Editing a nanobody against a DsrH family protein from Methanothrix

Target sequence: MGPVVFLVDSPPYSYERAFGALNAAAVCLPIGSAVALYADGVYLALADQRGHLAGLLYAYPEIDVFAHEPSMAERGLLSCDLLDRVEMLDDLEFVERIKSFRAMVVM

Starting nanobody, numbered sequentially along the chain: DVQLQASGGGSVQAGGSLRLSCVASQNLDRFSRLGWYRQVPGSQRERVALIARGIARYAGSVEGRFTISRDNAKNSIYLQMNNLKPEDSAVYYCRASRNRIYWGQGTQVTVSS

Co-folded model of the target and the binder:
Amino acid sequence: MGPVVFLVDSPPYSYERAFGALNAAAVCLPIGSAVALYADGVYLALADQRGHLAGLLYAYPEIDVFAHEPSMAERGLLSCDLLDRVEMLDDLEFVERIKSFRAMVVM
Amino acid sequence: DVQLQASGGGSVQAGGSLRLSCVASQNLDRFSRLGWYRQVPGSQRERVALIARGIARYAGSVEGRFTISRDNAKNSIYLQMNNLKPEDSAVYYCRASRNRIYWGQGTQVTVSS
Repeated sequence: MGPVVFLVDSPPYSYERAFGALNAAAVCLPIGSAVALYADGVYLALADQRGHLAGLLYAYPEIDVFAHEPSMAERGLLSCDLLDRVEMLDDLEFVERIKSFRAMVVM
Repeated sequence: DVQLQASGGGSVQAGGSLRLSCVASQNLDRFSRLGWYRQVPGSQRERVALIARGIARYAGSVEGRFTISRDNAKNSIYLQMNNLKPEDSAVYYCRASRNRIYWGQGTQVTVSS
């Protein structure tokens, strides 16, 4: 089984889905895993956020995390600091990055 | 803080060449994406060329004519533009990013027929 990317498109105020995606990515680390942040999921990437999500990302430094830049732009977030390990990708590279994984799971 | 200084723009006749340079105030390895964008007044900036994960990619309109490159020792990103066309006229901006986006100040390229 090859590497898996978990697509998160839910807002940060629905922590159950964000926690689910991060925990699933952590379980899949031995085969390779990443979290893709899209639409309202991009709020998870903000460096100045309260809650357990930053702690979960800190606990699993091996999980690649990337965010959809157009989704950030639509929400006025391009001037915000993201968590250090979150990579901001434009639309073309976001799609290409997802395609590089064996499977995508929408959370 | 990161500063990007773009240079090398100018006026050239169609078919000519220009080389743009962008000097970063920090080591280029701190960024995951290095690119050149361009903007015509009244339009959004469009990506012209990108280096990410060691791979260069180009807009279809410039493929085969433009080459992006980097020189880590000089903290510099380059765009070699060959066989220039009037539709290439724009302000060109270098961009470096990872978890934040940094832009150069822009350099004007004008191609006359």

All structures and binding effects below were computed, and none has been checked by experiment.

1. The nanobody edits S32→D and R33→K, both in CDR1, were predicted to be strongly deleterious. Originally, S32 hydrogen-bonded to target E87, while R33 lay against target L89 and formed a salt bridge with E93. The variant could not be placed reliably on the target. Aspartate may have repelled E87, or lysine may have lacked arginine's reach. The starting design remained the current lead.

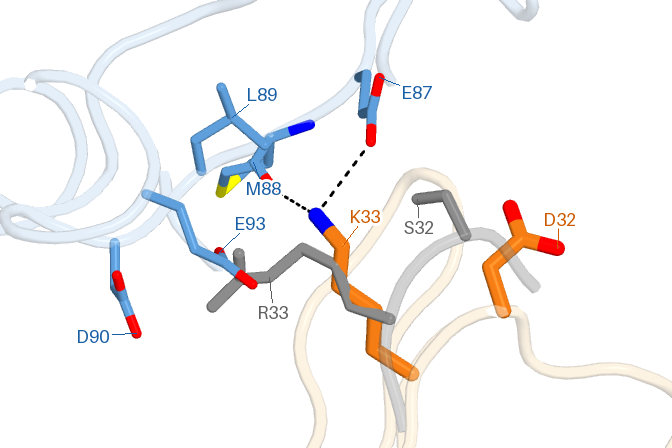
S32→D and R33→K, with old side chains in gray, new ones in orange, and target residues including E87, L89 and E93 in blue. Dashes in these pictures mark polar contacts in a single prediction; the description keeps to bonds found in a majority of the models.

2. With S32→R in CDR1 and R98→K in CDR3, predicted affinity increased greatly. R32 formed a salt bridge with target E87, where serine had offered a hydrogen bond. K98 exchanged arginine's hydrogen bond to the backbone of target D84 for a salt bridge with its side chain, and kept the main-chain hydrogen bond to target M88. Better pairing with these acids probably helped, although neither edit was tested alone. This variant became the current lead.

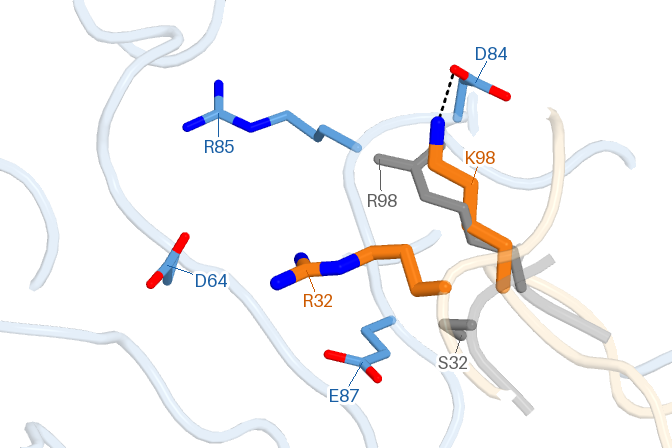
S32→R and R98→K beside target D64, D84, R85 and E87.

3. The modelled interface deteriorated sharply after R33→I in CDR1 and S97→N in CDR3. Isoleucine could not retain R33's salt bridge to target E93, and asparagine added bulk where S97 had only grazed target M88. No dependable binding mode emerged to show which mattered, and both edits were dropped.

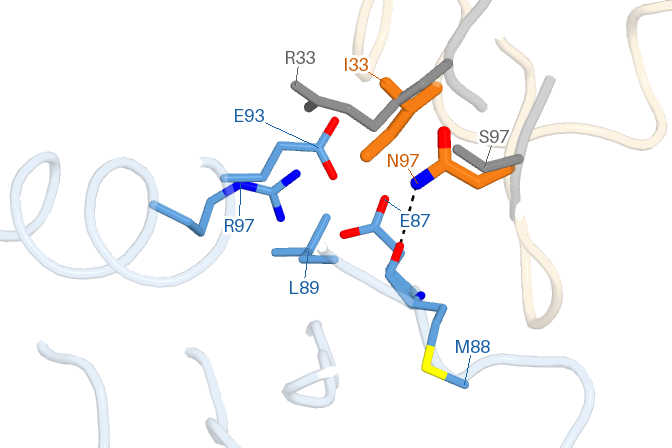
R33→I and S97→N near target M88, L89 and E93.

4. Combining R32→G, S97→N and the CDR3 edit I101→L put the variant far behind in the prediction. Glycine removed the side chain that paired with target E87, while leucine reshaped the one resting against target E69 and M88. The resulting complex was too uncertain to interpret, and the current lead stayed.

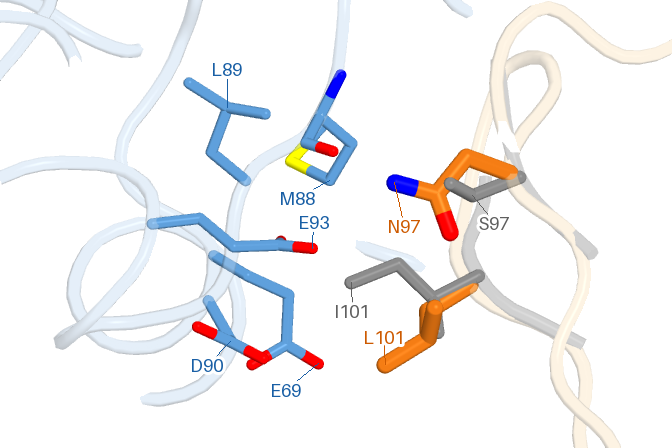
S97→N and I101→L overlaid on the earlier pose, with target E69, M88 and D90.

5. S97→N and I101→L, with no other edit, were predicted to destabilize the complex severely. Again there was no reliable placement, so keeping R32 for its salt bridge to target E87 was not enough to rescue the pair. N97 was common to variants 3 to 5, making it a suspect in this background. Neither edit was kept.

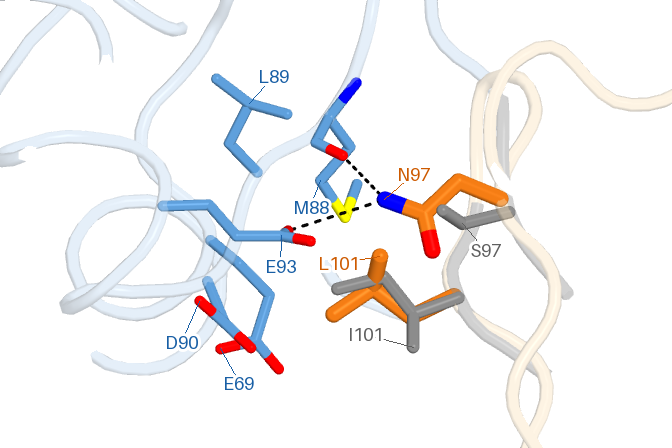
S97→N and I101→L alongside target E69, M88 and E93.

6. Predicted affinity decreased steeply with R32→Y, S97→D and I101→M. Tyrosine gave up the charge pairing with target E87, aspartate brought a negative charge toward an already acidic surface, and methionine altered the side chain facing target E69 and M88. Any of these could explain the lack of a convincing pose, and all were discarded.

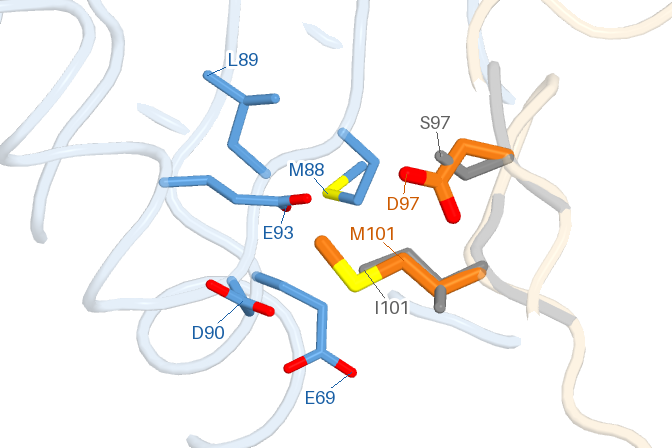
S97→D and I101→M superimposed on the earlier pose, near target E69, M88, D90 and E93.

7. R32→I together with R100→K in CDR3 was predicted to be deleterious. I32 still touched target E87 but could not form a salt bridge, and nanobody R53 switched from target D64 to E87. R100 had hydrogen-bonded to the backbone of target L78 and C80 and leaned on L82, whereas K100 merely brushed that loop. Lysine lacks arginine's broad, flat hydrogen-bonding group, which may explain why conserving the charge did not conserve the contacts. The current lead was unchanged.

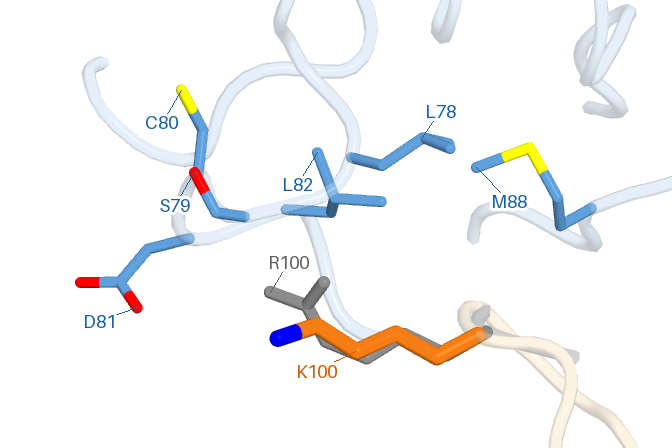
R100→K beside the target loop from L78 to L82.

8. The CDR1 pair R32→S and R33→I was predicted to be neutral. S32 stayed against target E87 and I33 against target L89, but both positions lost their salt bridges, as did nanobody R47 and R95. In exchange, nanobody Y37 hydrogen-bonded to target D90, R47 met target L92, and R53 paired with target E87. These gains plausibly offset the losses. The edits were not carried forward, but they suggested that R33 was replaceable.

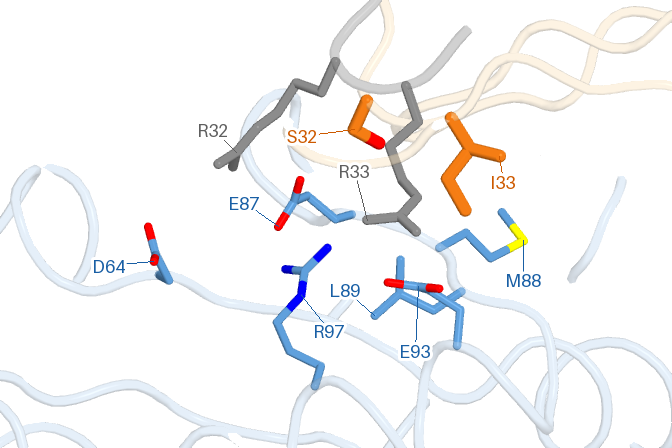
R32→S and R33→I with target E87, L89, E93 and R97.

9. R32→H, S97→M and K98→I made the modelled interface deteriorate badly. The edits removed the positive partners of target E87 and D84 and put a much longer side chain beside target M88. Lost attraction and crowding were both plausible, but no trustworthy structure distinguished them. The variant was set aside.

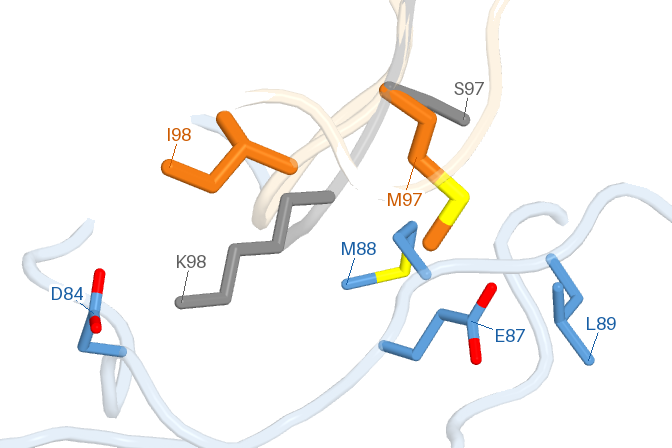
S97→M and K98→I mapped onto the earlier pose, with target D84, E87 and M88.

10. A variant carrying R33→I, S97→N and the CDR2 edit A52→E came out ahead in the prediction. A52 had made no lasting contact, whereas E52 formed a salt bridge with target R97. I33 rested against target E93, without the positive charge that R33 had held near target R97. Nanobody N97 hydrogen-bonded to target E93 and the M88 backbone, which suited an amide able to reach further than serine. Elsewhere, nanobody R57 gained a salt bridge to target E96, and K98 lost its bridge to target D84. Only A52→E separated this from variant 3, so it made the difference in this background, perhaps by anchoring a pose in which the asparagine fitted. All three edits entered the current lead.

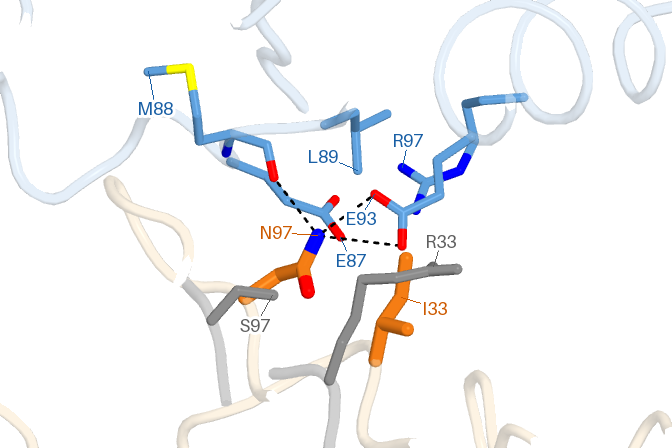
R33→I and S97→N among target M88, L89, E93 and R97.

11. E52→K, R100→Q and I101→S were predicted to destabilize the complex greatly. Lysine reversed the charge facing target R97, glutamine shortened the side chain reaching target L78 and C80, and serine removed most of the nonpolar surface against target E69 and M88 to D90. With no credible pose, the damage could not be apportioned. None was retained.

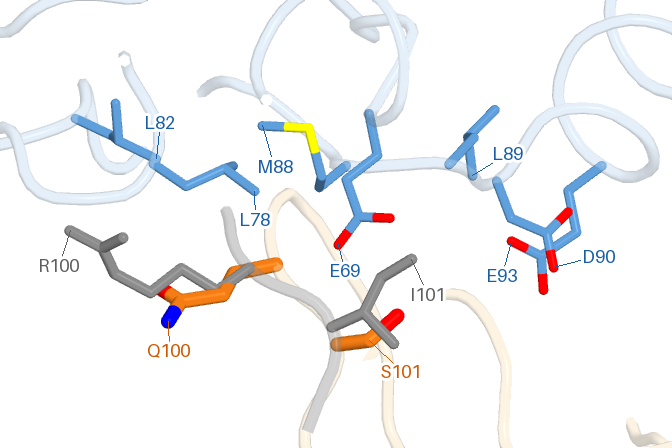
R100→Q and I101→S placed on the earlier pose, near target E69, L78, L82 and M88.

12. A large decrease in predicted affinity followed R32→H and the CDR3 edit R95→N. In the current lead, R32 formed salt bridges with target D64 and E87, and R95 with target D90 and E93. Asparagine and a mostly uncharged histidine were unlikely to replace those attractions, which may be why the variant found no settled position. Both arginines stayed.

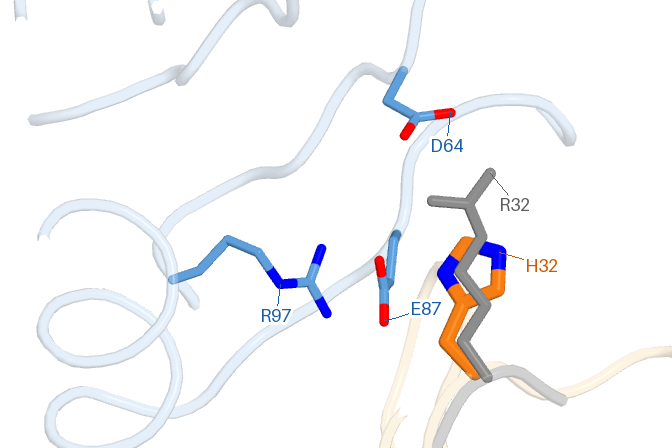
R32→H overlaid on the earlier pose, with target D64, E87 and R97.

13. Predicted affinity was essentially unchanged by L50→R and I55→K in CDR2, combined with I101→L. Unlike L50, R50 reached target E96 to form a salt bridge, but nanobody R57 lost its own bridge to that residue, suggesting a simple exchange of partners. Position 55 made no persistent contact before or after. L101 preserved the packing against target E69, M88 and D90, though not L89, so leucine appeared tolerable here. The current lead was retained.

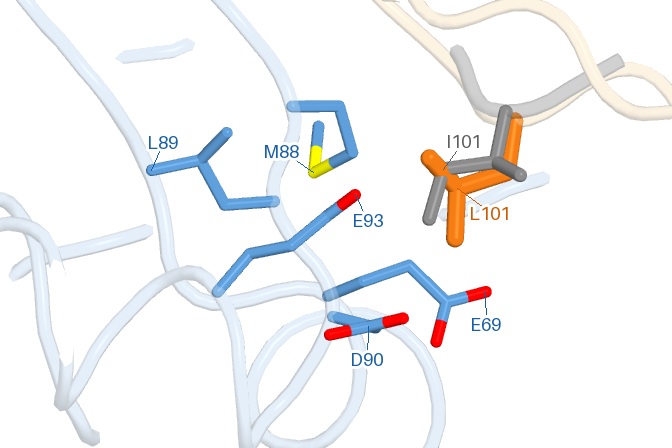
I101→L next to target E69, M88, L89 and D90.

14. The combination of I33→T, E52→W and N97→R fell far behind in the prediction. Tryptophan could not form the salt bridge to target R97, and threonine offered less surface to target E93. Arginine may also have been too long for the site where asparagine bonded to target M88 and E93. No firm binding geometry was available to check these ideas, and the edits were dropped.

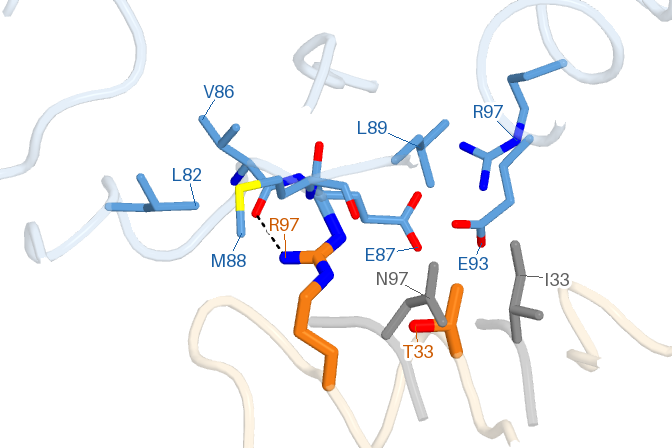
I33→T and N97→R near target E87, M88, E93 and R97.

15. I33→R, N97→Y and R100→L were predicted to be highly deleterious. The edits returned a positive charge to the vicinity of target R97, put a bulky ring beside target M88, and removed the group that hydrogen-bonded to target L78 and C80. Each was a possible reason why no reliable complex emerged. The current lead stood.

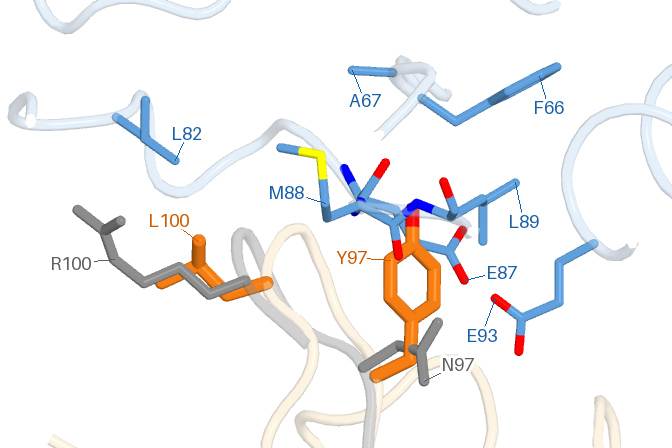
N97→Y and R100→L superimposed on the earlier pose, with target L82, M88 and E93.

16. With R32→G, R100→Y and I101→L, the modelled interface improved. G32 gave up the salt bridges to target D64 and E87 but also removed a positive charge near target R97, although nanobody R53 now approached that residue. Y100 hydrogen-bonded to the target backbone at C80 and L82 instead of L78 and C80, and still lay against L82, a role suited to a ring bearing a hydroxyl. L101 kept contact with target E69, M88 and D90, while framework Y37 gained a hydrogen bond to target E93. No single edit could be credited, and all three passed into the current lead.

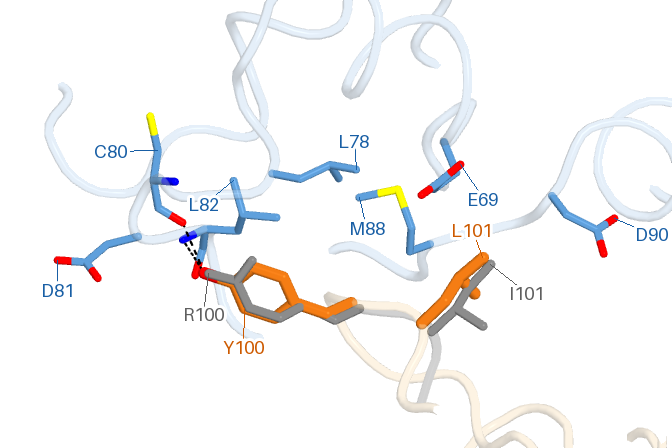
R100→Y and I101→L beside target E69, C80, L82, M88 and D90.

17. I33→R and L101→H sharply decreased predicted affinity. I33 had rested on target E93, and L101 on target E69, M88 and D90, but the variant's contacts could not be established. Arginine may have been repelled by target R97, or the polar histidine ring may have fitted poorly against target M88. Neither edit was adopted.

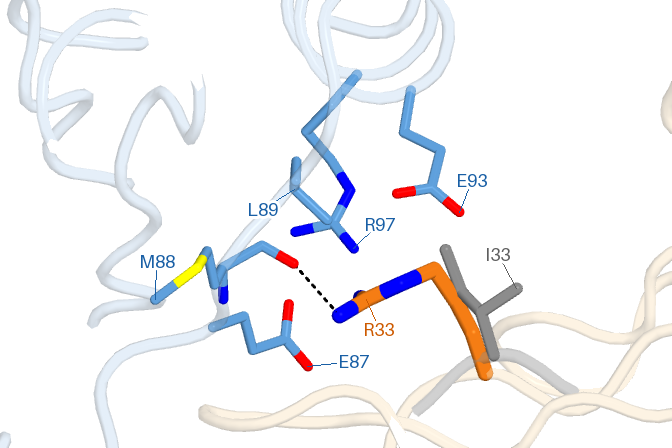
I33→R with target L89, E93 and R97.

Variant 16 was the best design overall, far ahead of the start in the prediction and with a confidently modelled interface. Relative to the starting nanobody, it carried S32→G, R33→I, A52→E, S97→N, R98→K, R100→Y and I101→L.

Final sequence: DVQLQASGGGSVQAGGSLRLSCVASQNLDRFGILGWYRQVPGSQRERVALIERGIARYAGSVEGRFTISRDNAKNSIYLQMNNLKPEDSAVYYCRANKNYLYWGQGTQVTVSS

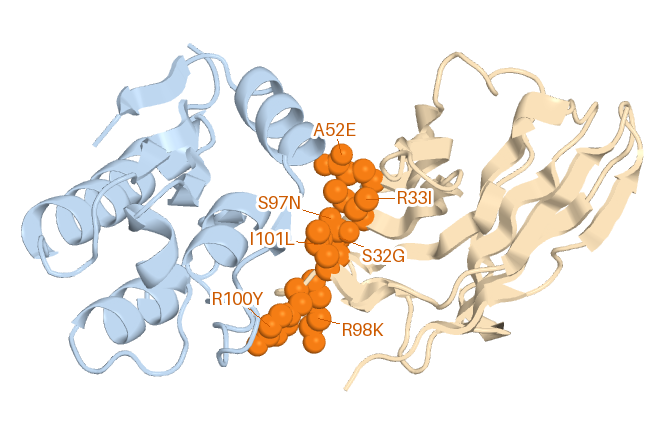
The whole final complex, with the target in pale blue, the nanobody in pale orange, and side chains that differ from the start as orange spheres.

The predictions favored a binder whose CDR3 followed the target's exposed backbone from C80 to M88. On the nanobody, that meant a compact amide at 97, a main-chain hydrogen bond from 98, and asparagine at 99 against target L82 and D84. Position 100 did best with a side chain able both to pack and to hydrogen-bond, such as tyrosine or arginine, and 101 with leucine or isoleucine against target M88.

Around that loop, the predictions favored locally matched charges: nanobody R95 against target D90 and E93, R47 and R57 against target E96, and an acid at 52 against target R97. Nanobody I33 and Y37 added packing and a hydrogen bond at target E93. Context mattered, since asparagine at 97 appeared in improved designs only alongside E52, and arginine at 32 eventually became dispensable. The changes to avoid, with the caveat that each was tested alongside other edits, were removing the charge at nanobody 52 or 95, placing a bulky or acidic residue at 97, and making 101 polar.